Q: What surface does this nanobody cover on its target, a coiled coil domain-containing protein from Alcanivorax?

Target sequence: MSEKKDFIESLRQKLEDWDYQRDRLAARISDLSQEWREEAEEKLADFKEERKELEAKLEVLESRTEDAWQDIKDGIELAWDGLKTGLLAARSEFEDKDK

Starting nanobody: EVQLVESGGRLVRTGGSLRLSCAASGRTLDDYVMGWFRQAPGKEREVVAAISWHFGFTWHADFVKGRFTISRDNAKNTVYLQMNSLKPEDTAVYYCAADDLDGKDDDSEYWGQGTQVTVSS

Modelled complex:
């Protein structure tokens, strides 16, 4: 099994988990005060754009055979790191276990 | 399994500075996002700052922007929170946490025991 295929499969699984957590966060927006709802909606719009960009990078990686795919991989890892950090921070900021 | 130990909390005066440390052990943190949380008496726990382990992508809550800075030292497996311009409102127990955003496993989230920060007027 190729190293590229393993990377893609692993990232796809991580993105499924991310998408699930994003959808849970979005479902909680109506419970927030107006000020917090506006901030949460802005972050969700940012996530939508960032997720779309990562998907585009992943599609480019999937179409490559061998040359220069490491640079694409590095860009994908950076973008994933940002998506992961942003969503966990937003979840922590807006979703409280006991609110 | 990840173990997190906070240190550095103490009594400081308003306007003072303090650096908290969180030493991590137990496994590689490459996929983790590390965070600082705080909880004051009678209040809900709130996120203060977060940092991704691998690339060091940072996030700070609006109420600490310009005053607190999260950082990490990969060689020491340690996350820091530099706190400047401290206010009495910053008085809380500060917790270090780690999470890898794994929706399948309830054990994806780890917490330290906390360190007390008290800011006197």
């Amino acid at each position: 099994m190729s190293e590229k295929k393993d990377f893609i499969e692993s990232l796809r699984q991580k993105l499924e988990d991310w998408d699930y957590q994003r959808d849970r966060l979005a479902a909680r927006i109506s419970d927030l005060s107006q000020e917090w709802r506006e901030e949460a909606e802005e972050k969700l719009a940012d996530f939508k754009e960032e997720r779309k960009e990562l998907e585009a990078k992943l599609e480019v990686l999937e179409s490559r055979t061998e040359d220069a795919w490491q640079d694409i991989k590095d860009g994908i890892e950076l973008a994933w790191d940002g998506l992961k950090t942003g969503l966990l921070a937003a979840r922590s900021e807006f979703e409280d276990k006991d609110k | 399994e990840v173990q997190l130990v906070e240190s550095g909390g103490r009594l400081v005066r308003t306007g003072g500075s303090l650096r908290l440390s969180c030493a991590a052990s137990g496994r590689t943190l490459d996929d983790y996002v590390m965070g600082w949380f705080r909880q004051a008496p009678g209040k809900e726990r709130e996120v203060v700052a977060a940092i991704s382990w691998h690339f060091g992508f940072t996030w700070h809550a609006d109420f600490v922007k310009g005053r607190f800075t999260i950082s990490r030292d990969n060689a020491k497996n340690t996350v820091y929170l530099q706190m400047n311009s401290l206010k009495p409102e910053d008085t809380a127990v500060y917790y270090c946490a780690a999470d890898d955003l794994d929706g399948k496993d309830d054990d994806s989230e780890y917490w330290g025991q906390g360190t007390q920060v008290t800011v006197s007027s």

A: It covers a helical face, mainly target residues E77 to E93, plus a second stretch around K14 to Q21. The target's T85, L88 and A89 offer packing surface between the charged D81, K84 and R91. Every structure and outcome here comes from computation, not from measurement.

Q: Should the binder mutations F55L and F57L go into affinity maturation?

A: No, they are predicted to weaken binding. In CDR2, F55 rests against target E77, L78 and D81, while F57 covers target G82 and T85. Leucines keep the hydrophobic character but lose the rings. The variant cannot be placed reliably, and either change could be responsible. The starting sequence remains the working design.

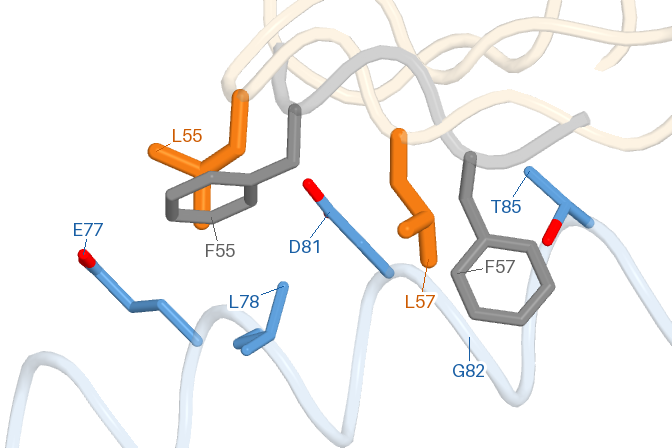
F55L and F57L by target E77, L78, D81, G82 and T85, with old side chains gray, new ones orange and target residues blue. These views use one predicted model apiece and draw its polar contacts as dashes; only those that persist from model to model count as bonds in the text.

Q: True or false: a variant with S52N and F57V binds less tightly than the working design.

A: True, far less tightly in the prediction. The binder's S52, in CDR2, hydrogen bonds to target D81, and the longer asparagine may not fit that geometry. Valine also shrinks position 57, but no dependable pose emerges to separate the effects.

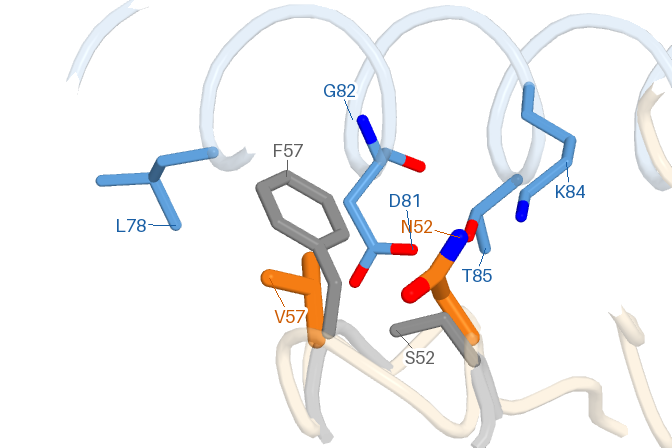
S52N and F57V, overlaid on the earlier pose, near target D81, G82 and T85.

Q: Are Y32Q and D102E expected to increase affinity?

A: Yes, an increase is expected, and both enter the working design. In CDR1, position 32 only grazes target K84, as tyrosine or as glutamine. In CDR3, D102 sits near the similarly negative target D17, which the longer glutamate merely brushes. These marginal contacts do not establish which mutation helps, or why.

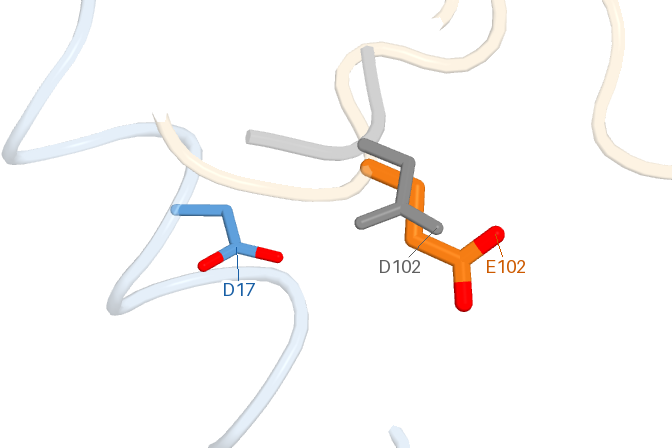
D102E beside target D17.

Q: Do S52N and D100E give better affinity than the working design has?

A: No, predicted affinity is much poorer, with no clear binding pose. D100 in CDR3 only skims target K84, and glutamate keeps its charge. S52 both presses against and hydrogen bonds to target D81, so crowding by asparagine is again a plausible cause.

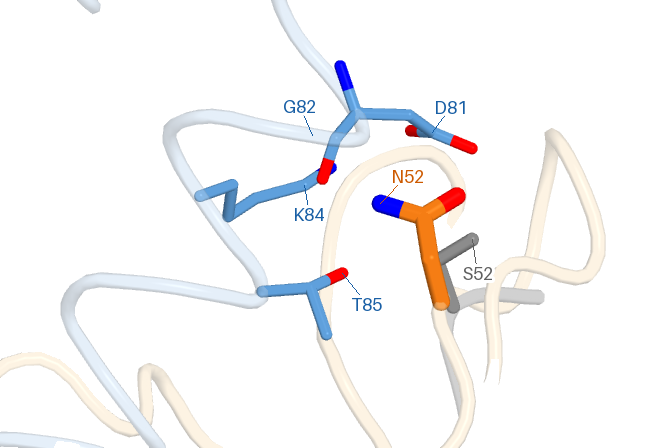
S52N, overlaid on the earlier pose, near target D81, K84 and T85.

Q: Is a variant with D30A and K104L worse at binding?

A: Yes, it is modelled as far worse, and its placement is uncertain. D30 in CDR1 has no consistent target partner, whereas K104 in CDR3 lies against target Y20. Lysine can lay its long, charged side chain along an aromatic ring, which branched leucine may fail to imitate.

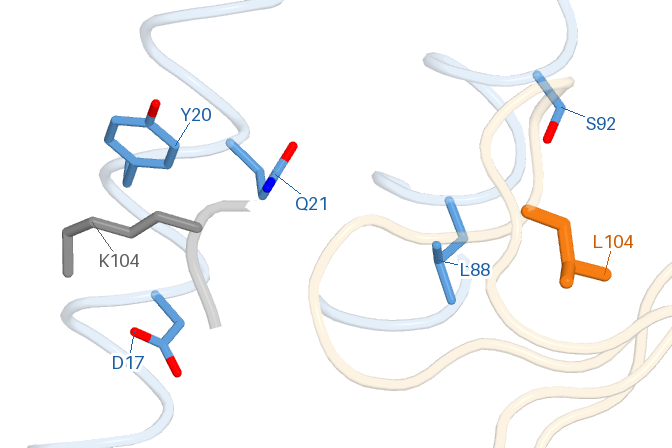
K104L, overlaid on the earlier pose, near target D17, Y20 and Q21.

Q: Should L101S and D105E be carried forward?

A: No, they are predicted to undermine binding severely. In CDR3, L101 nestles among target W18, Q21, K84 and L88, joining both helical stretches, while D105 hardly reaches target Q21. The new contacts are unresolved, but a small polar serine would probably leave that hydrophobic space unfilled.

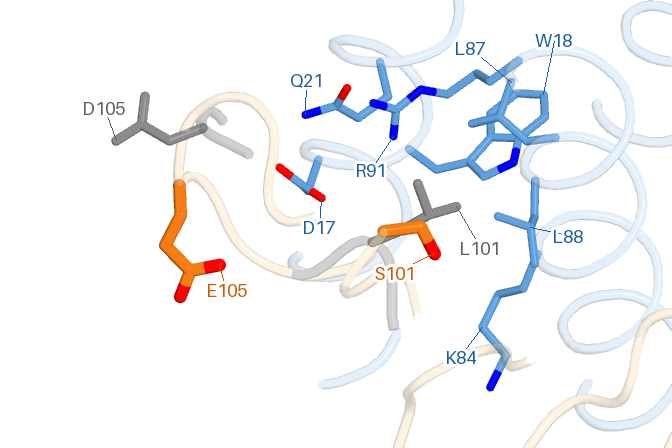
L101S and D105E with target W18, Q21, K84 and L88.

Q: True or false: F55G with L101F loosens binding.

A: True, and the computed loss is large. Glycine removes the side chain that meets target E77 and L78, and phenylalanine may be too bulky for the space between target W18 and L88. Without a trustworthy pose, both explanations remain open.

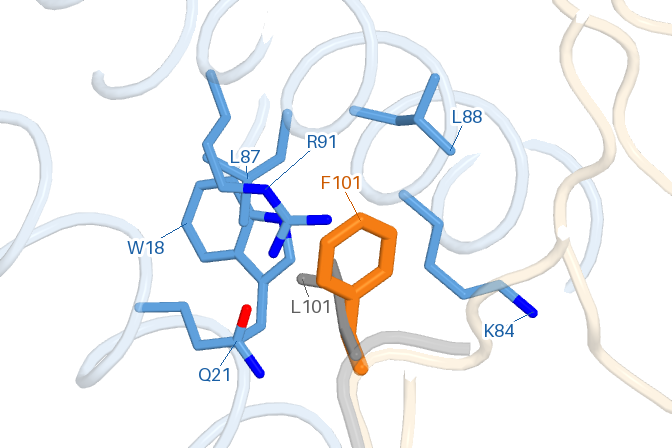
L101F among target W18, Q21, K84 and L88.

Q: Is affinity expected to rise with D100L and K104L?

A: No, a steep fall is expected, and the nanobody finds no settled position. This step replaces two CDR3 charges, one at the edge of target K84 and one against target Y20. Both pairs containing K104L fare badly, which suggests that the lysine matters without isolating it.

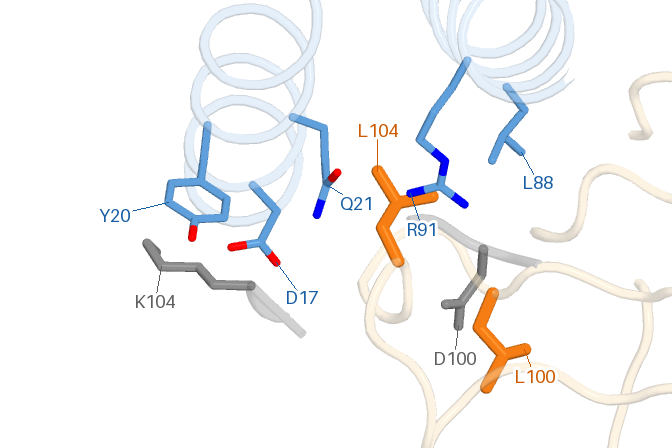
D100L and K104L, overlaid on the earlier pose, near target D17, Y20 and Q21.

Q: Do D99A and G103R improve affinity?

A: No, predicted affinity is poorer. D99 in CDR3 forms a salt bridge with target R91 and leans on target L88, whereas alanine loses the bridge and most of the packing. The binder's G103 makes a backbone hydrogen bond to target D17. Arginine, despite its complementary charge, only brushes target D17 and Q21. Either lost interaction could account for the drop.

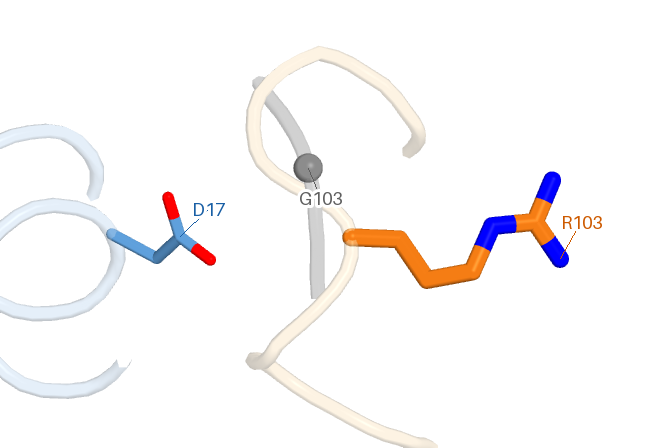
G103R beside target D17.

Q: Is the variant with D100I and G103A a worse binder than the working design?

A: Yes, much worse by prediction, with no reliable pose. Isoleucine removes a charge near target K84. Glycine allows backbone shapes that alanine disfavors, so G103A may distort the part of CDR3 that hydrogen bonds to target D17.

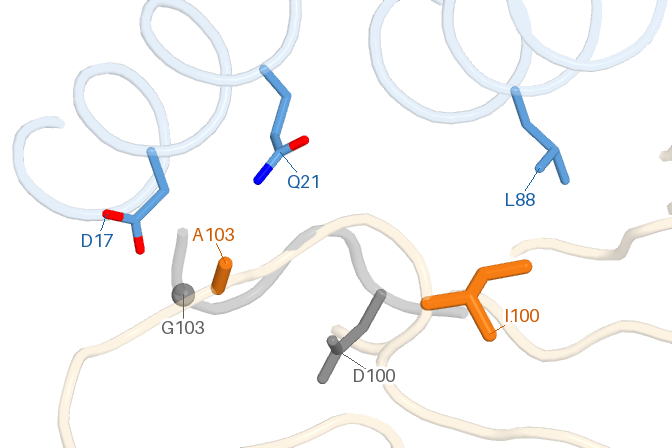
D100I and G103A with target D17, Q21 and L88.

Q: Should F57V and E102D go into affinity maturation?

A: Yes, they are predicted to boost binding, and the working design takes both. In this background F57 contacts target D81 and G82, and the smaller valine keeps only D81. E102D restores the original aspartate, along with its like-charge approach to target D17. The contacts do not explain the gain, though it makes S52N the likelier culprit in the earlier pairing with F57V.

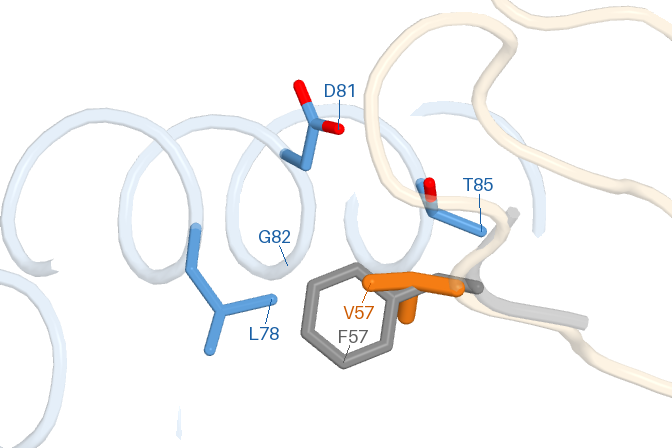
F57V near target L78, D81, G82 and T85.

Q: True or false: adding D30S and F55L makes binding less tight.

A: False, it is modelled as tighter, and both join the working design. L55 preserves the packing against target E77, L78 and D81, and the backbone hydrogen bond to D81. Position 30 gives up a faint contact with target K84, while the binder's D31 gains a salt bridge to that lysine, despite also nearing the negative target D81. Removing one acid may let its neighbor pair better, but neither mutation is tested alone.

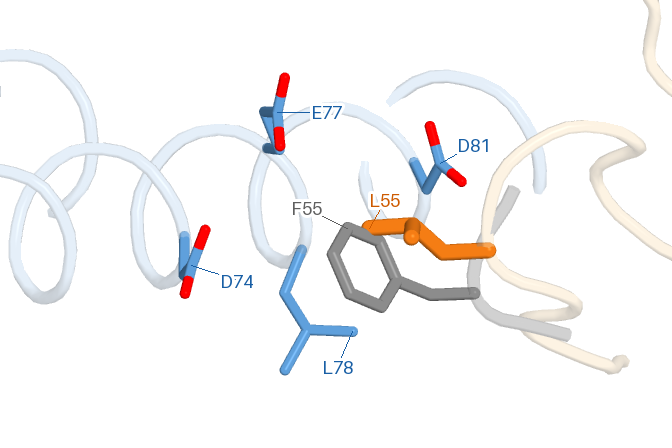
F55L by target E77, L78 and D81.

Q: Are V33L and S52T expected to raise affinity?

A: No, a large decrease is expected. V33 in CDR1 fits against target K84, T85 and L88, and S52 sits close against target D81. Each mutation adds a carbon, which may overfill a snug interface, though the variant's own contacts are uncertain.

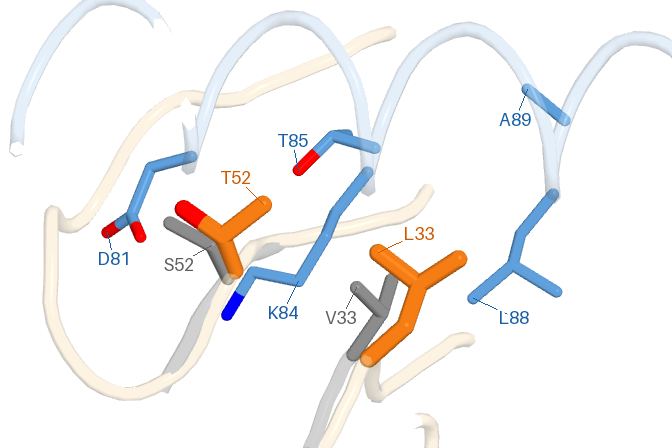
V33L and S52T, overlaid on the earlier pose, with target D81, K84, T85 and L88.

Q: Does V33I with S52T give better affinity than the working design has?

A: No, computed affinity is again far poorer, with no convincing pose. Isoleucine keeps valine's branching near the backbone but still adds bulk facing target T85 and L88. Since both steps share S52T, its extra methyl beside target D81 could also explain both losses.

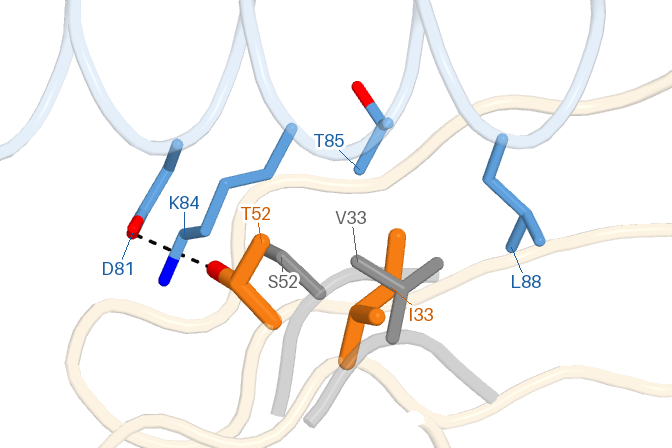
V33I and S52T with target D81, K84, T85 and L88.

Q: Is a variant with S52G and W59F worse at binding?

A: Yes, it is predicted to be far worse and cannot be placed with confidence. Glycine lacks the hydroxyl that bonds to target D81, so small size alone may not suffice at position 52. W59 in CDR2 spans target A89 and E93, and phenylalanine would offer them a smaller face.

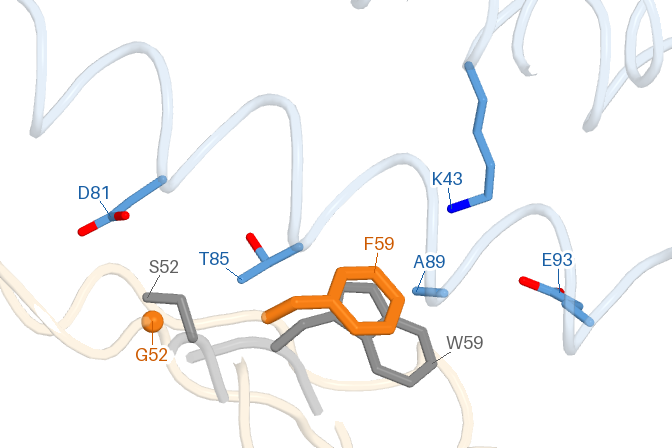
S52G and W59F near target D81, T85, A89 and E93.

Q: Should H54S and D99L be taken forward?

A: No, they are expected to weaken binding greatly. In CDR2, H54 only skims target E77 and D81, and serine gains a hydrogen bond to D81. L99 still meets target L88 but cannot pair with target R91, and the binder's D31 loses its bridge to target K84. Those losses seem to outweigh the new bond and the relief of like-charge contacts at binder D31 and D102.

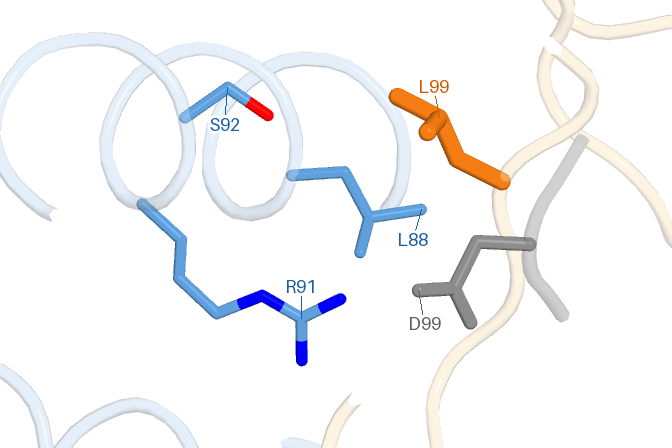
D99L beside target L88, R91 and S92.

Q: True or false: the variant with D31N and H54S binds less tightly than the working design.

A: True, it is predicted to bind less tightly. S54 again hydrogen bonds to target D81. Neutral N31 keeps the backbone hydrogen bond to target K84 but loses the salt bridges to target K14 and K84, which is the probable cost. The binder's framework D62 also comes near the similarly charged target E39.

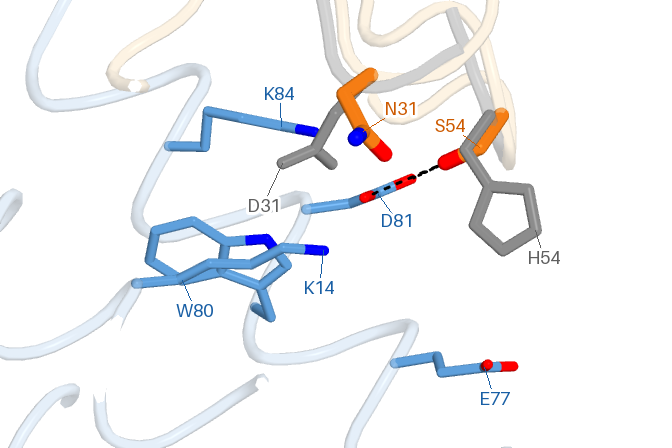
D31N and H54S with target K14, E77, D81 and K84.

Q: Which design ranks best overall?

A: The one carrying D30S, Y32Q, F55L and F57V, with position 102 back at aspartate. Its predicted binding is far better than that of the start, and its modelled interface is moderately confident.

Its sequence: EVQLVESGGRLVRTGGSLRLSCAASGRTLSDQVMGWFRQAPGKEREVVAAISWHLGVTWHADFVKGRFTISRDNAKNTVYLQMNSLKPEDTAVYYCAADDLDGKDDDSEYWGQGTQVTVSS

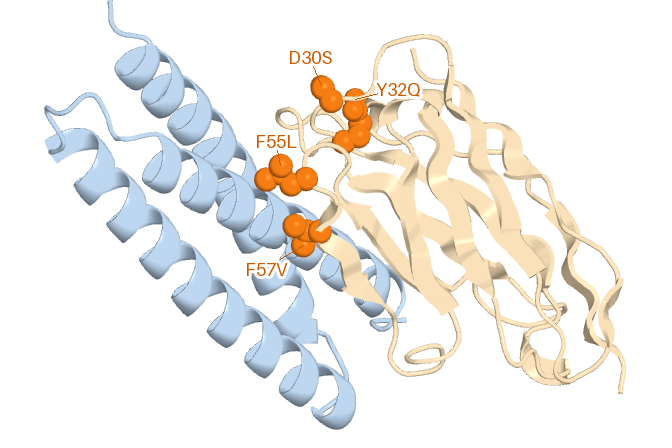
The whole complex, with the target pale blue, the binder pale orange and side chains that differ from the start as orange spheres.

Q: What does this target want from a binder?

A: The predictions favor acids facing its basic residues: binder D31 for target K14 and K84, and binder D99 for target R91. They favor a small hydroxyl, S52, against target D81, and closely sized hydrophobic side chains, V33 and L101, around target L88. Binder W59 covers target A89 and E93, with framework F37 and V47 meeting target S92. Aliphatic side chains can serve at binder positions 55 and 57, as leucine and valine, while G103 and K104 appear to suit the patch around target D17 and Y20.

The predictions disfavor neutralizing binder D31 or D99, resizing S52 or L101, enlarging V33, and placing branched hydrophobic residues at 100 or 104. Because every mutation comes with a partner, each single-position preference remains an inference.